Nanobody substitutions against Dictyostelium glutamine synthetase

The target is type-1 glutamine synthetase 1 (glnA1) from Dictyostelium discoideum.

Target sequence: PRNSLQRAIDRLKNKFGISLKGSFEEEFYLIKKGDNNNSSVASLLNSIEKLDHGTFANYHSLDCYGDILEKITNALEEQGLPIEQLLSESGSGQFEITIDYTDIMEACDRHIIVRQTINSIASYNGYIATFIPKPFDGLVGSGCHAHLSLWDTNDSNLTPDANGECGLSLVNQFFIGGLLKHSKSLTALFNTTPNSYKRLKPFYWSGCNVSWGLDNKESFIRIPSSPFSATDGCSNFEIKTIDHTSNPYLAMAGIIHAGFDGIENSIAPPPPTSLFDQSVLNNQLIPSNFEDAIQSLKENHYLCENIGNDISNAFIHVKLAENKILKELSDDDQILKLLELF

Starting nanobody, numbered sequentially along the chain: QLQLVESGGGLVQAGGSLRLSCTASGLTWTMGWFRQGPGKEREFVASISFSGGYTYYADSVKGRFTISRDNAKNTLYLQMNSLKSEDTAVYYCAASLIYYGRGRLLTSEGDYDYWGKGTRVTVSS

The two are predicted to dock like this:
Amino acid sequence: PRNSLQRAIDRLKNKFGISLKGSFEEEFYLIKKGDNNNSSVASLLNSIEKLDHGTFANYHSLDCYGDILEKITNALEEQGLPIEQLLSESGSGQFEITIDYTDIMEACDRHIIVRQTINSIASYNGYIATFIPKPFDGLVGSGCHAHLSLWDTNDSNLTPDANGECGLSLVNQFFIGGLLKHSKSLTALFNTTPNSYKRLKPFYWSGCNVSWGLDNKESFIRIPSSPFSATDGCSNFEIKTIDHTSNPYLAMAGIIHAGFDGIENSIAPPPPTSLFDQSVLNNQLIPSNFEDAIQSLKENHYLCENIGNDISNAFIHVKLAENKILKELSDDDQILKLLELF
Amino acid sequence: QLQLVESGGGLVQAGGSLRLSCTASGLTWTMGWFRQGPGKEREFVASISFSGGYTYYADSVKGRFTISRDNAKNTLYLQMNSLKSEDTAVYYCAASLIYYGRGRLLTSEGDYDYWGKGTRVTVSS
């Protein structure tokens, strides 16, 4: 998979002189190991609720989690992983860490180290850290959002254009057009378990609409604005659906080849949408289950060939087998099984 | 909503010392002090990390002011020594709910989510 990403990076650079930079938003829950066995989903949820008794107001989280969060941030920074920010998310016991953006191969390598570090520090200090996409029905899901930008050979950011739609350059709009064209197939690479699809619902801010737009949390592609967007354009775009079940190297290889198709064929994205414009809210959705997503990927000969037919066939075979096993478990037993992996 | 309440302001002679306190209703990541002098815009004074291990000071106060915090009491302090007339200002406590990485100086008002109402410091000649 890492070699597949390198081939994708080289392909984009050789044809267009474009390189990709990015970072991941690492969303996860921290669960205190209790004197009671954490052998059921109910006991895990109770451990979170007892520890974080406040409302979903973010500022109370430090009263409960300050020490463990400080140990995590210190460990990441001492390993040379420059944290951009850490914040409390909407769920009780849920947090997000983002590392500074960098060349996309390094960003993927850093993603692996970040997850390993968080898991290790949590475990050593009496916590379970979980990146499961939807571990608790009553709480918000955990994503692994990717922030991306396109750069030229002079290390200049090609993404912003203050005069472009949503503050983006035309080349970046074509990249997005390619992403939206391939979005259903990419979902198989981004969201690889039955649990992933419990998170990917309309109005959950998971990005399941096949659309894009400025600050649109319901779109597959969100364009983050800043105070300077009107004068400088928008510096990056965000893919919201990715979760931690994805292999970052395969997911990013798929993204690059999809965006390459968009640029090569000048594929314009549809008009952007916003949360405030109800007339465009009923856009197409990404697949609602893994079987439909993987079928879309199987039929996408362009992505499969460019990723590598042997790699794509192996991915499809393994993930179908894993999904079959998981779907035979109860919802609770799926969560307990996934805790071993994510 | 997090509340920040400053105290310890007052009148002091030039060359003197004063200690400001800010009591928070809960813990926060970075905390800082800002000030607004007569006819001036509010400006950064000092910031301190959650553990107290990382501090940063505006050049105008470096060496004279010391920021510290006591997380057991949810209290931020500013020890102000060798006070000058130009230190006359309303001093504001500020707090961030976002941990920003070690390379970010947190000198901008936009880096902070919560603010106190301020405490007045007057330095007489």

All structures and binding effects described here are computed predictions, not experimental measurements.

1. Q: Binder Leu97 rests against target Tyr59. What does L97F do?

A: The mutant is predicted to bind more weakly, so the parent sequence stays. Phe97 still meets Tyr59, but hydrogen bonds from binder Tyr99 to target Glu77 and binder Gly101 to target Glu84 disappear. The bulkier ring may displace the rest of the loop.

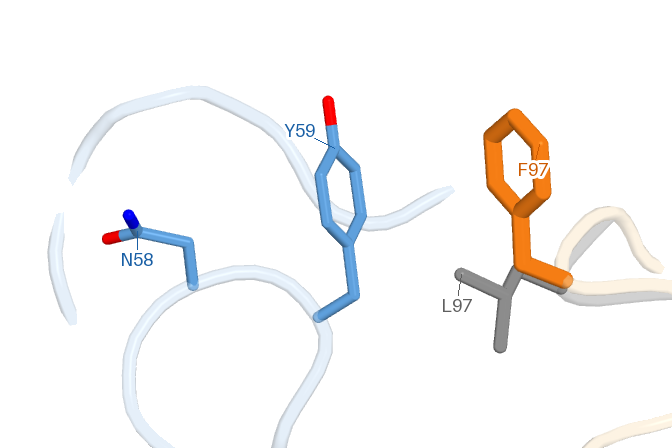
L97F beside target Asn58 and Tyr59, with the old side chain gray, the new one orange and target residues blue. In every panel, a dashed line is a polar contact in that particular model; the text follows the consensus of the predictions, so the two can differ.

2. Q: Binder Gly101 forms backbone hydrogen bonds with target Ile83 and Glu84. How does G101S fare?

A: It is predicted to be tolerated, with no clear change, and is not kept. The binder shifts, and Ser101 only grazes target Glu84 and Gln85. New contacts with target Phe56 and Tyr59 may offset the lost bonds.

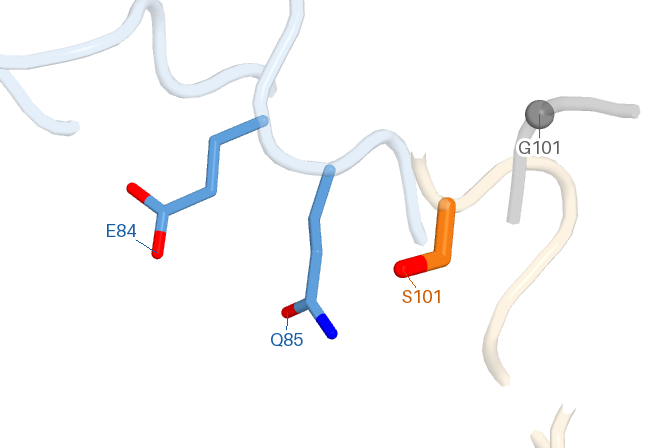
G101S near target Glu84 and Gln85, with the parent overlaid on the mutant's pose.

3. Q: Binder Tyr100 only brushes target Glu84 and Gln85. What follows from Y100L?

A: A large predicted loss follows, and Tyr100 stays. The mutant cannot be placed reliably on the target, a result that tyrosine's sparse contacts do not explain.

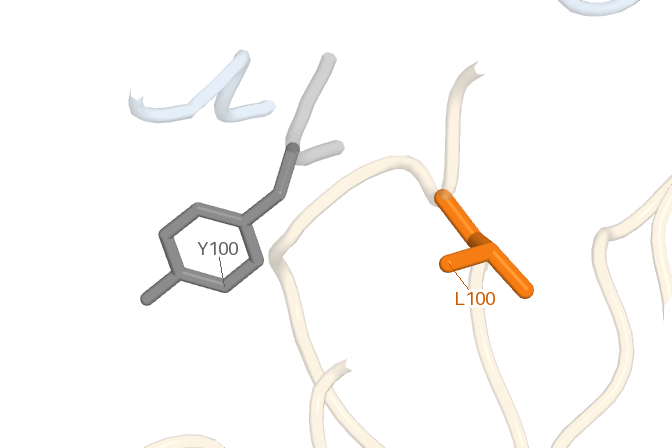
Y100L, with the parent overlaid on the mutant's pose.

4. Q: Binder Arg102 hydrogen-bonds to target Asn74 and engages Glu77 through packing, a backbone hydrogen bond and a salt bridge. What is expected of R102D?

A: It is predicted to be severely damaging and is discarded. No dependable binding arrangement emerges, probably because aspartate is too short for those contacts and is repelled by Glu77.

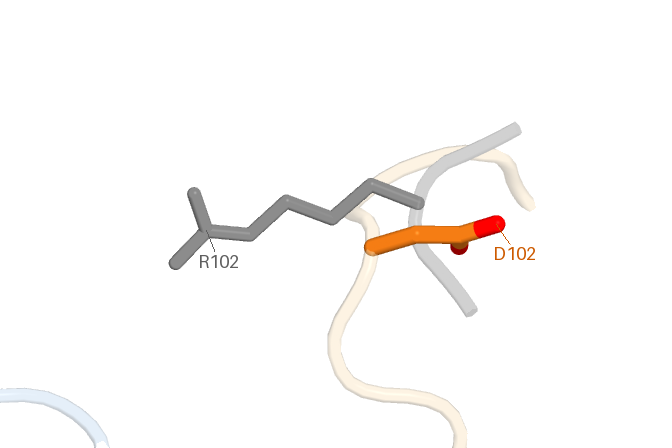
R102D, with the parent overlaid on the mutant's pose.

5. Q: Binder Ile98 lies against Gln85 in a target strand. How does I98F compare?

A: This mutant is a far poorer predicted binder, so Ile98 remains. Its placement on the target is uncertain. A rigid aromatic ring may not fit where the compact isoleucine meets the strand.

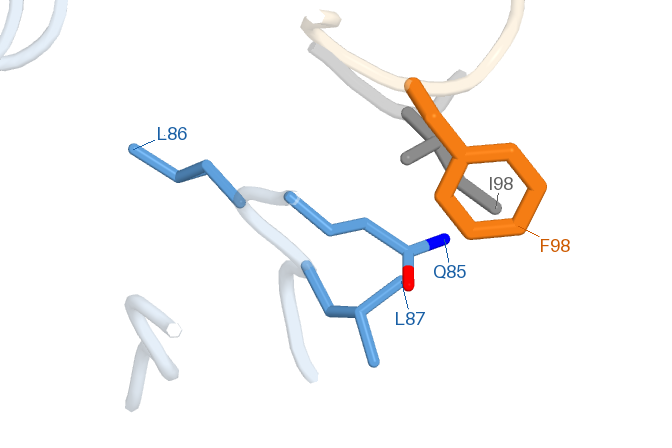
I98F with target Gln85, Leu86 and Leu87.

6. Q: Binder Leu97 contacts Tyr59 in a target helix. What happens with its isomer, in L97I?

A: The mutant is predicted to bind more tightly and becomes the parent sequence. Ile97 touches target Ala57 and Asn58 as well as Tyr59, although binder Arg102 loses its salt bridge to target Glu77. Branching nearer the backbone seems to suit this surface better than either leucine or phenylalanine.

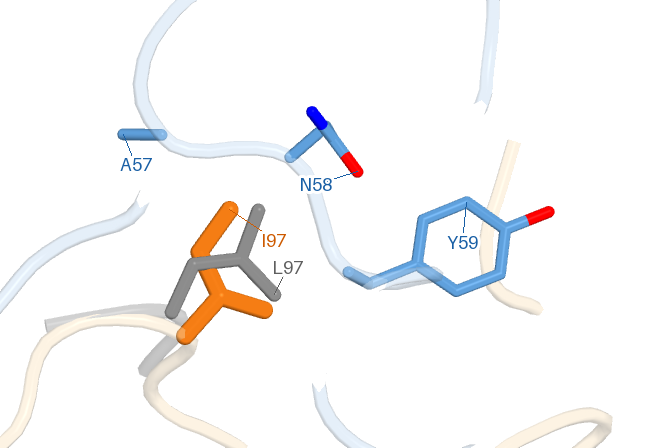
L97I with target Ala57, Asn58 and Tyr59.

7. Q: Binder Phe50 now sits against target Leu62, Gly66 and Glu70. What is the effect of F50R?

A: It is a predicted gain and is carried forward. Arg50 lies along Glu70 and forms a salt bridge with it, while binder Ser51 gives up its hydrogen bonds to that residue. A long, positive side chain probably complements the carboxylate better than a nonpolar ring.

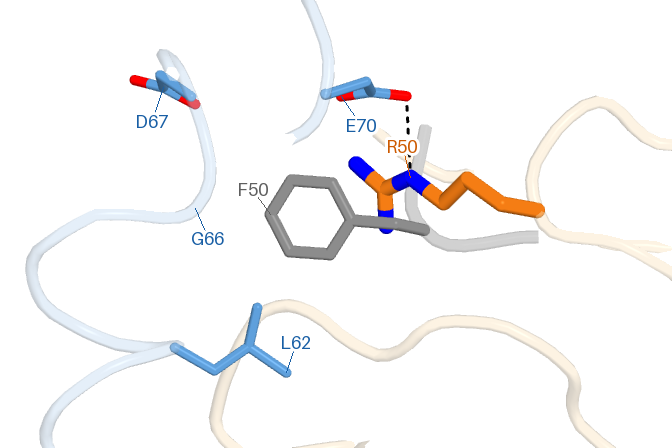
F50R with target Leu62, Gly66, Asp67 and Glu70.

8. Q: Binder Trp29 presses against target Leu62, Leu69 and Glu70. How does W29A perform?

A: It greatly underperforms in silico, and Trp29 is retained. No convincing complex is modelled, probably because a methyl group cannot cover the hydrophobic helical surface that the indole ring buries.

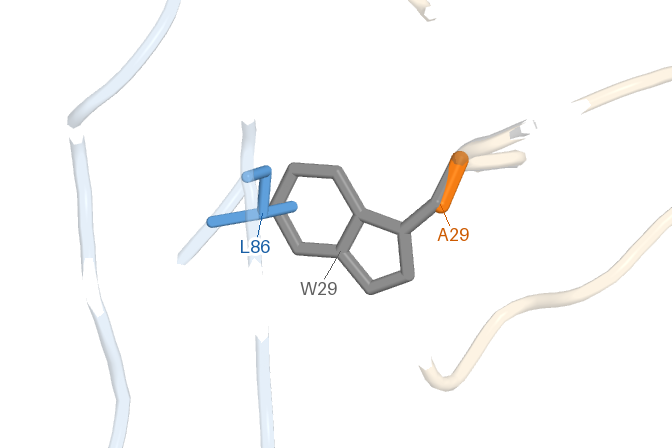
W29A near target Leu86, with the parent overlaid on the mutant's pose.

9. Q: Binder Arg50 meets target Glu70 through packing and a salt bridge. What does R50N do?

A: The mutant is predicted to bind much more weakly, so Arg50 stays. Asn50 hardly reaches Glu70. Polarity alone appears insufficient, since asparagine offers neither arginine's charge and length nor phenylalanine's packing surface.

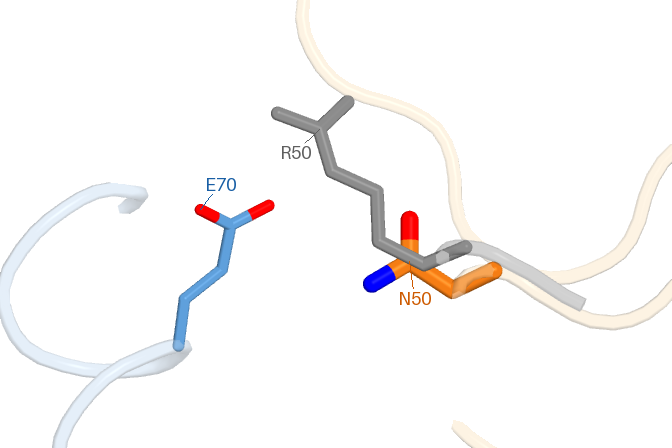
R50N with target Glu70.

10. Q: In the current parent sequence, binder Ile97 contacts target Asn58, Tyr59 and Leu62. What comes of I97D?

A: The substitution is predicted to be highly damaging and is dropped. Asp97 merely skims target His60 and Leu62, and binder Leu2 and Leu27 lose contacts with target Tyr59. Burying a carboxylate against this largely nonpolar patch is likely to be costly.

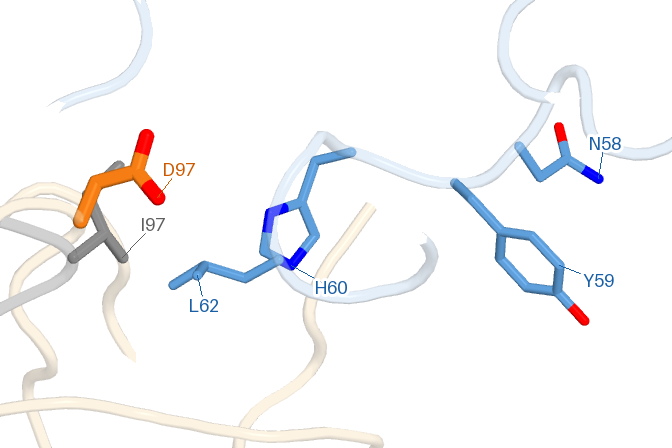
I97D with target Asn58, Tyr59, His60 and Leu62.

11. Q: Binder Leu27 touches target Leu62 and Gly66 and makes a backbone hydrogen bond to Tyr59. How does L27F fare?

A: It outperforms the parent sequence in silico and replaces it. Phe27 keeps those contacts and adds a backbone hydrogen bond to target Asp63. The ring may better fill the space over Gly66, which has no side chain, and so settle the binder's backbone.

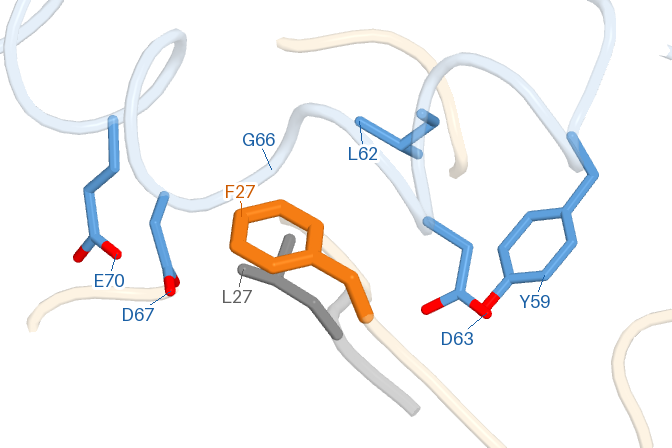
L27F with target Tyr59, Leu62, Asp63, Gly66, Asp67 and Glu70.

12. Q: Binder Tyr100 makes only glancing contact with target Glu84 and Gln85. What is expected of Y100S?

A: The mutant is a much poorer predicted binder and is set aside. Ser100 scarcely meets target Ile83 and Glu84, and binder Gly101 loses its backbone bond to Glu84, though some contacts appear elsewhere. Since leucine also fares badly, tyrosine may support the loop's shape, but its own contacts do not establish this.

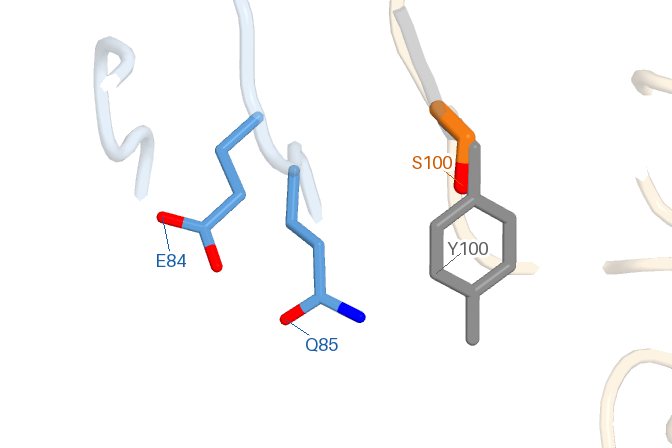
Y100S with target Glu84 and Gln85.

13. Q: Binder Gly101 still pairs with the backbone of target Ile83 and Glu84. What happens with G101V?

A: The result is a large predicted loss, so Gly101 remains. The mutant has no reliably modelled position on the target. Small serine can apparently be accommodated by a shift, whereas branched valine may crowd the strand or restrict the loop's backbone.

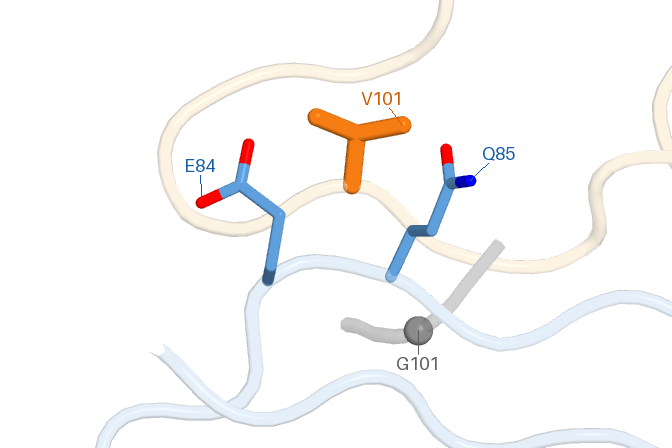
G101V near target Glu84 and Gln85, with the parent overlaid on the mutant's pose.

14. Q: Binder Tyr114 makes marginal contact with target Tyr59. What does Y114F do?

A: It is predicted to be tolerated, performing about as well as the parent sequence, and is not adopted. Phe114 rests against target Phe56 and Tyr59, while binder Ile97 loses contact with target Ala57. The hydroxyl seems dispensable, and the packing changes may cancel out.

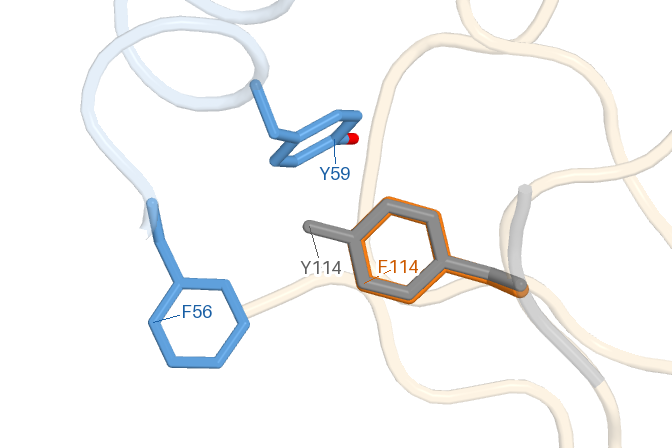
Y114F with target Phe56 and Tyr59.

The best design overall carries L27F/F50R/L97I. It is a far better predicted binder than the starting nanobody, and its interface is modelled with confidence.

Final sequence: QLQLVESGGGLVQAGGSLRLSCTASGFTWTMGWFRQGPGKEREFVASISRSGGYTYYADSVKGRFTISRDNAKNTLYLQMNSLKSEDTAVYYCAASIIYYGRGRLLTSEGDYDYWGKGTRVTVSS

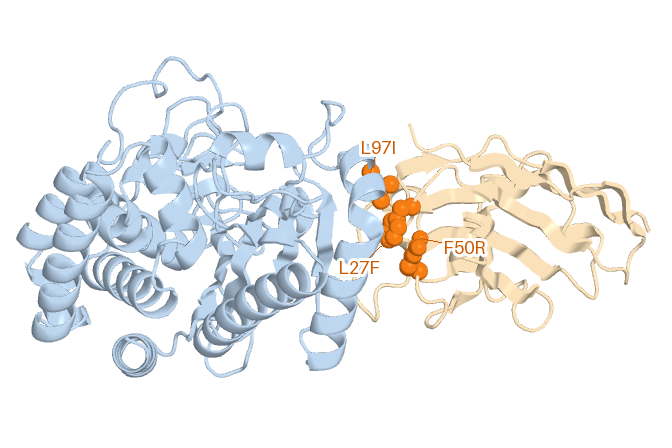
The whole final complex, with the target pale blue, the binder pale orange and side chains that differ from the start as orange spheres.

Along the target's helical surface, the predictions favor well-fitted hydrophobic side chains on the binder: Phe27 over target Leu62 and Gly66, Trp29 against Leu62, Leu69 and Glu70, and Ile97 against Ala57, Tyr59 and Leu62. They also favor long, positive side chains facing the acidic residues, with binder Arg50 and Arg102 pairing with target Glu70 and Glu77, respectively.

Along the target strand, the preferred binder loop keeps a compact Ile98 beside target Leu87, a tyrosine at 100 despite its slight contact, and a small residue at 101, where glycine bonds to the backbone of target Ile83 and Glu84. Binder Tyr99, which is never varied, touches target Thr73, Ile83 and Leu86 and hydrogen-bonds to Glu77 and the Leu86 backbone.

In the binder, the predictions disfavor aspartate at 97 or 102, phenylalanine at 97 or 98, valine at 101, and the smaller replacements tried for Trp29, Arg50 and Tyr100.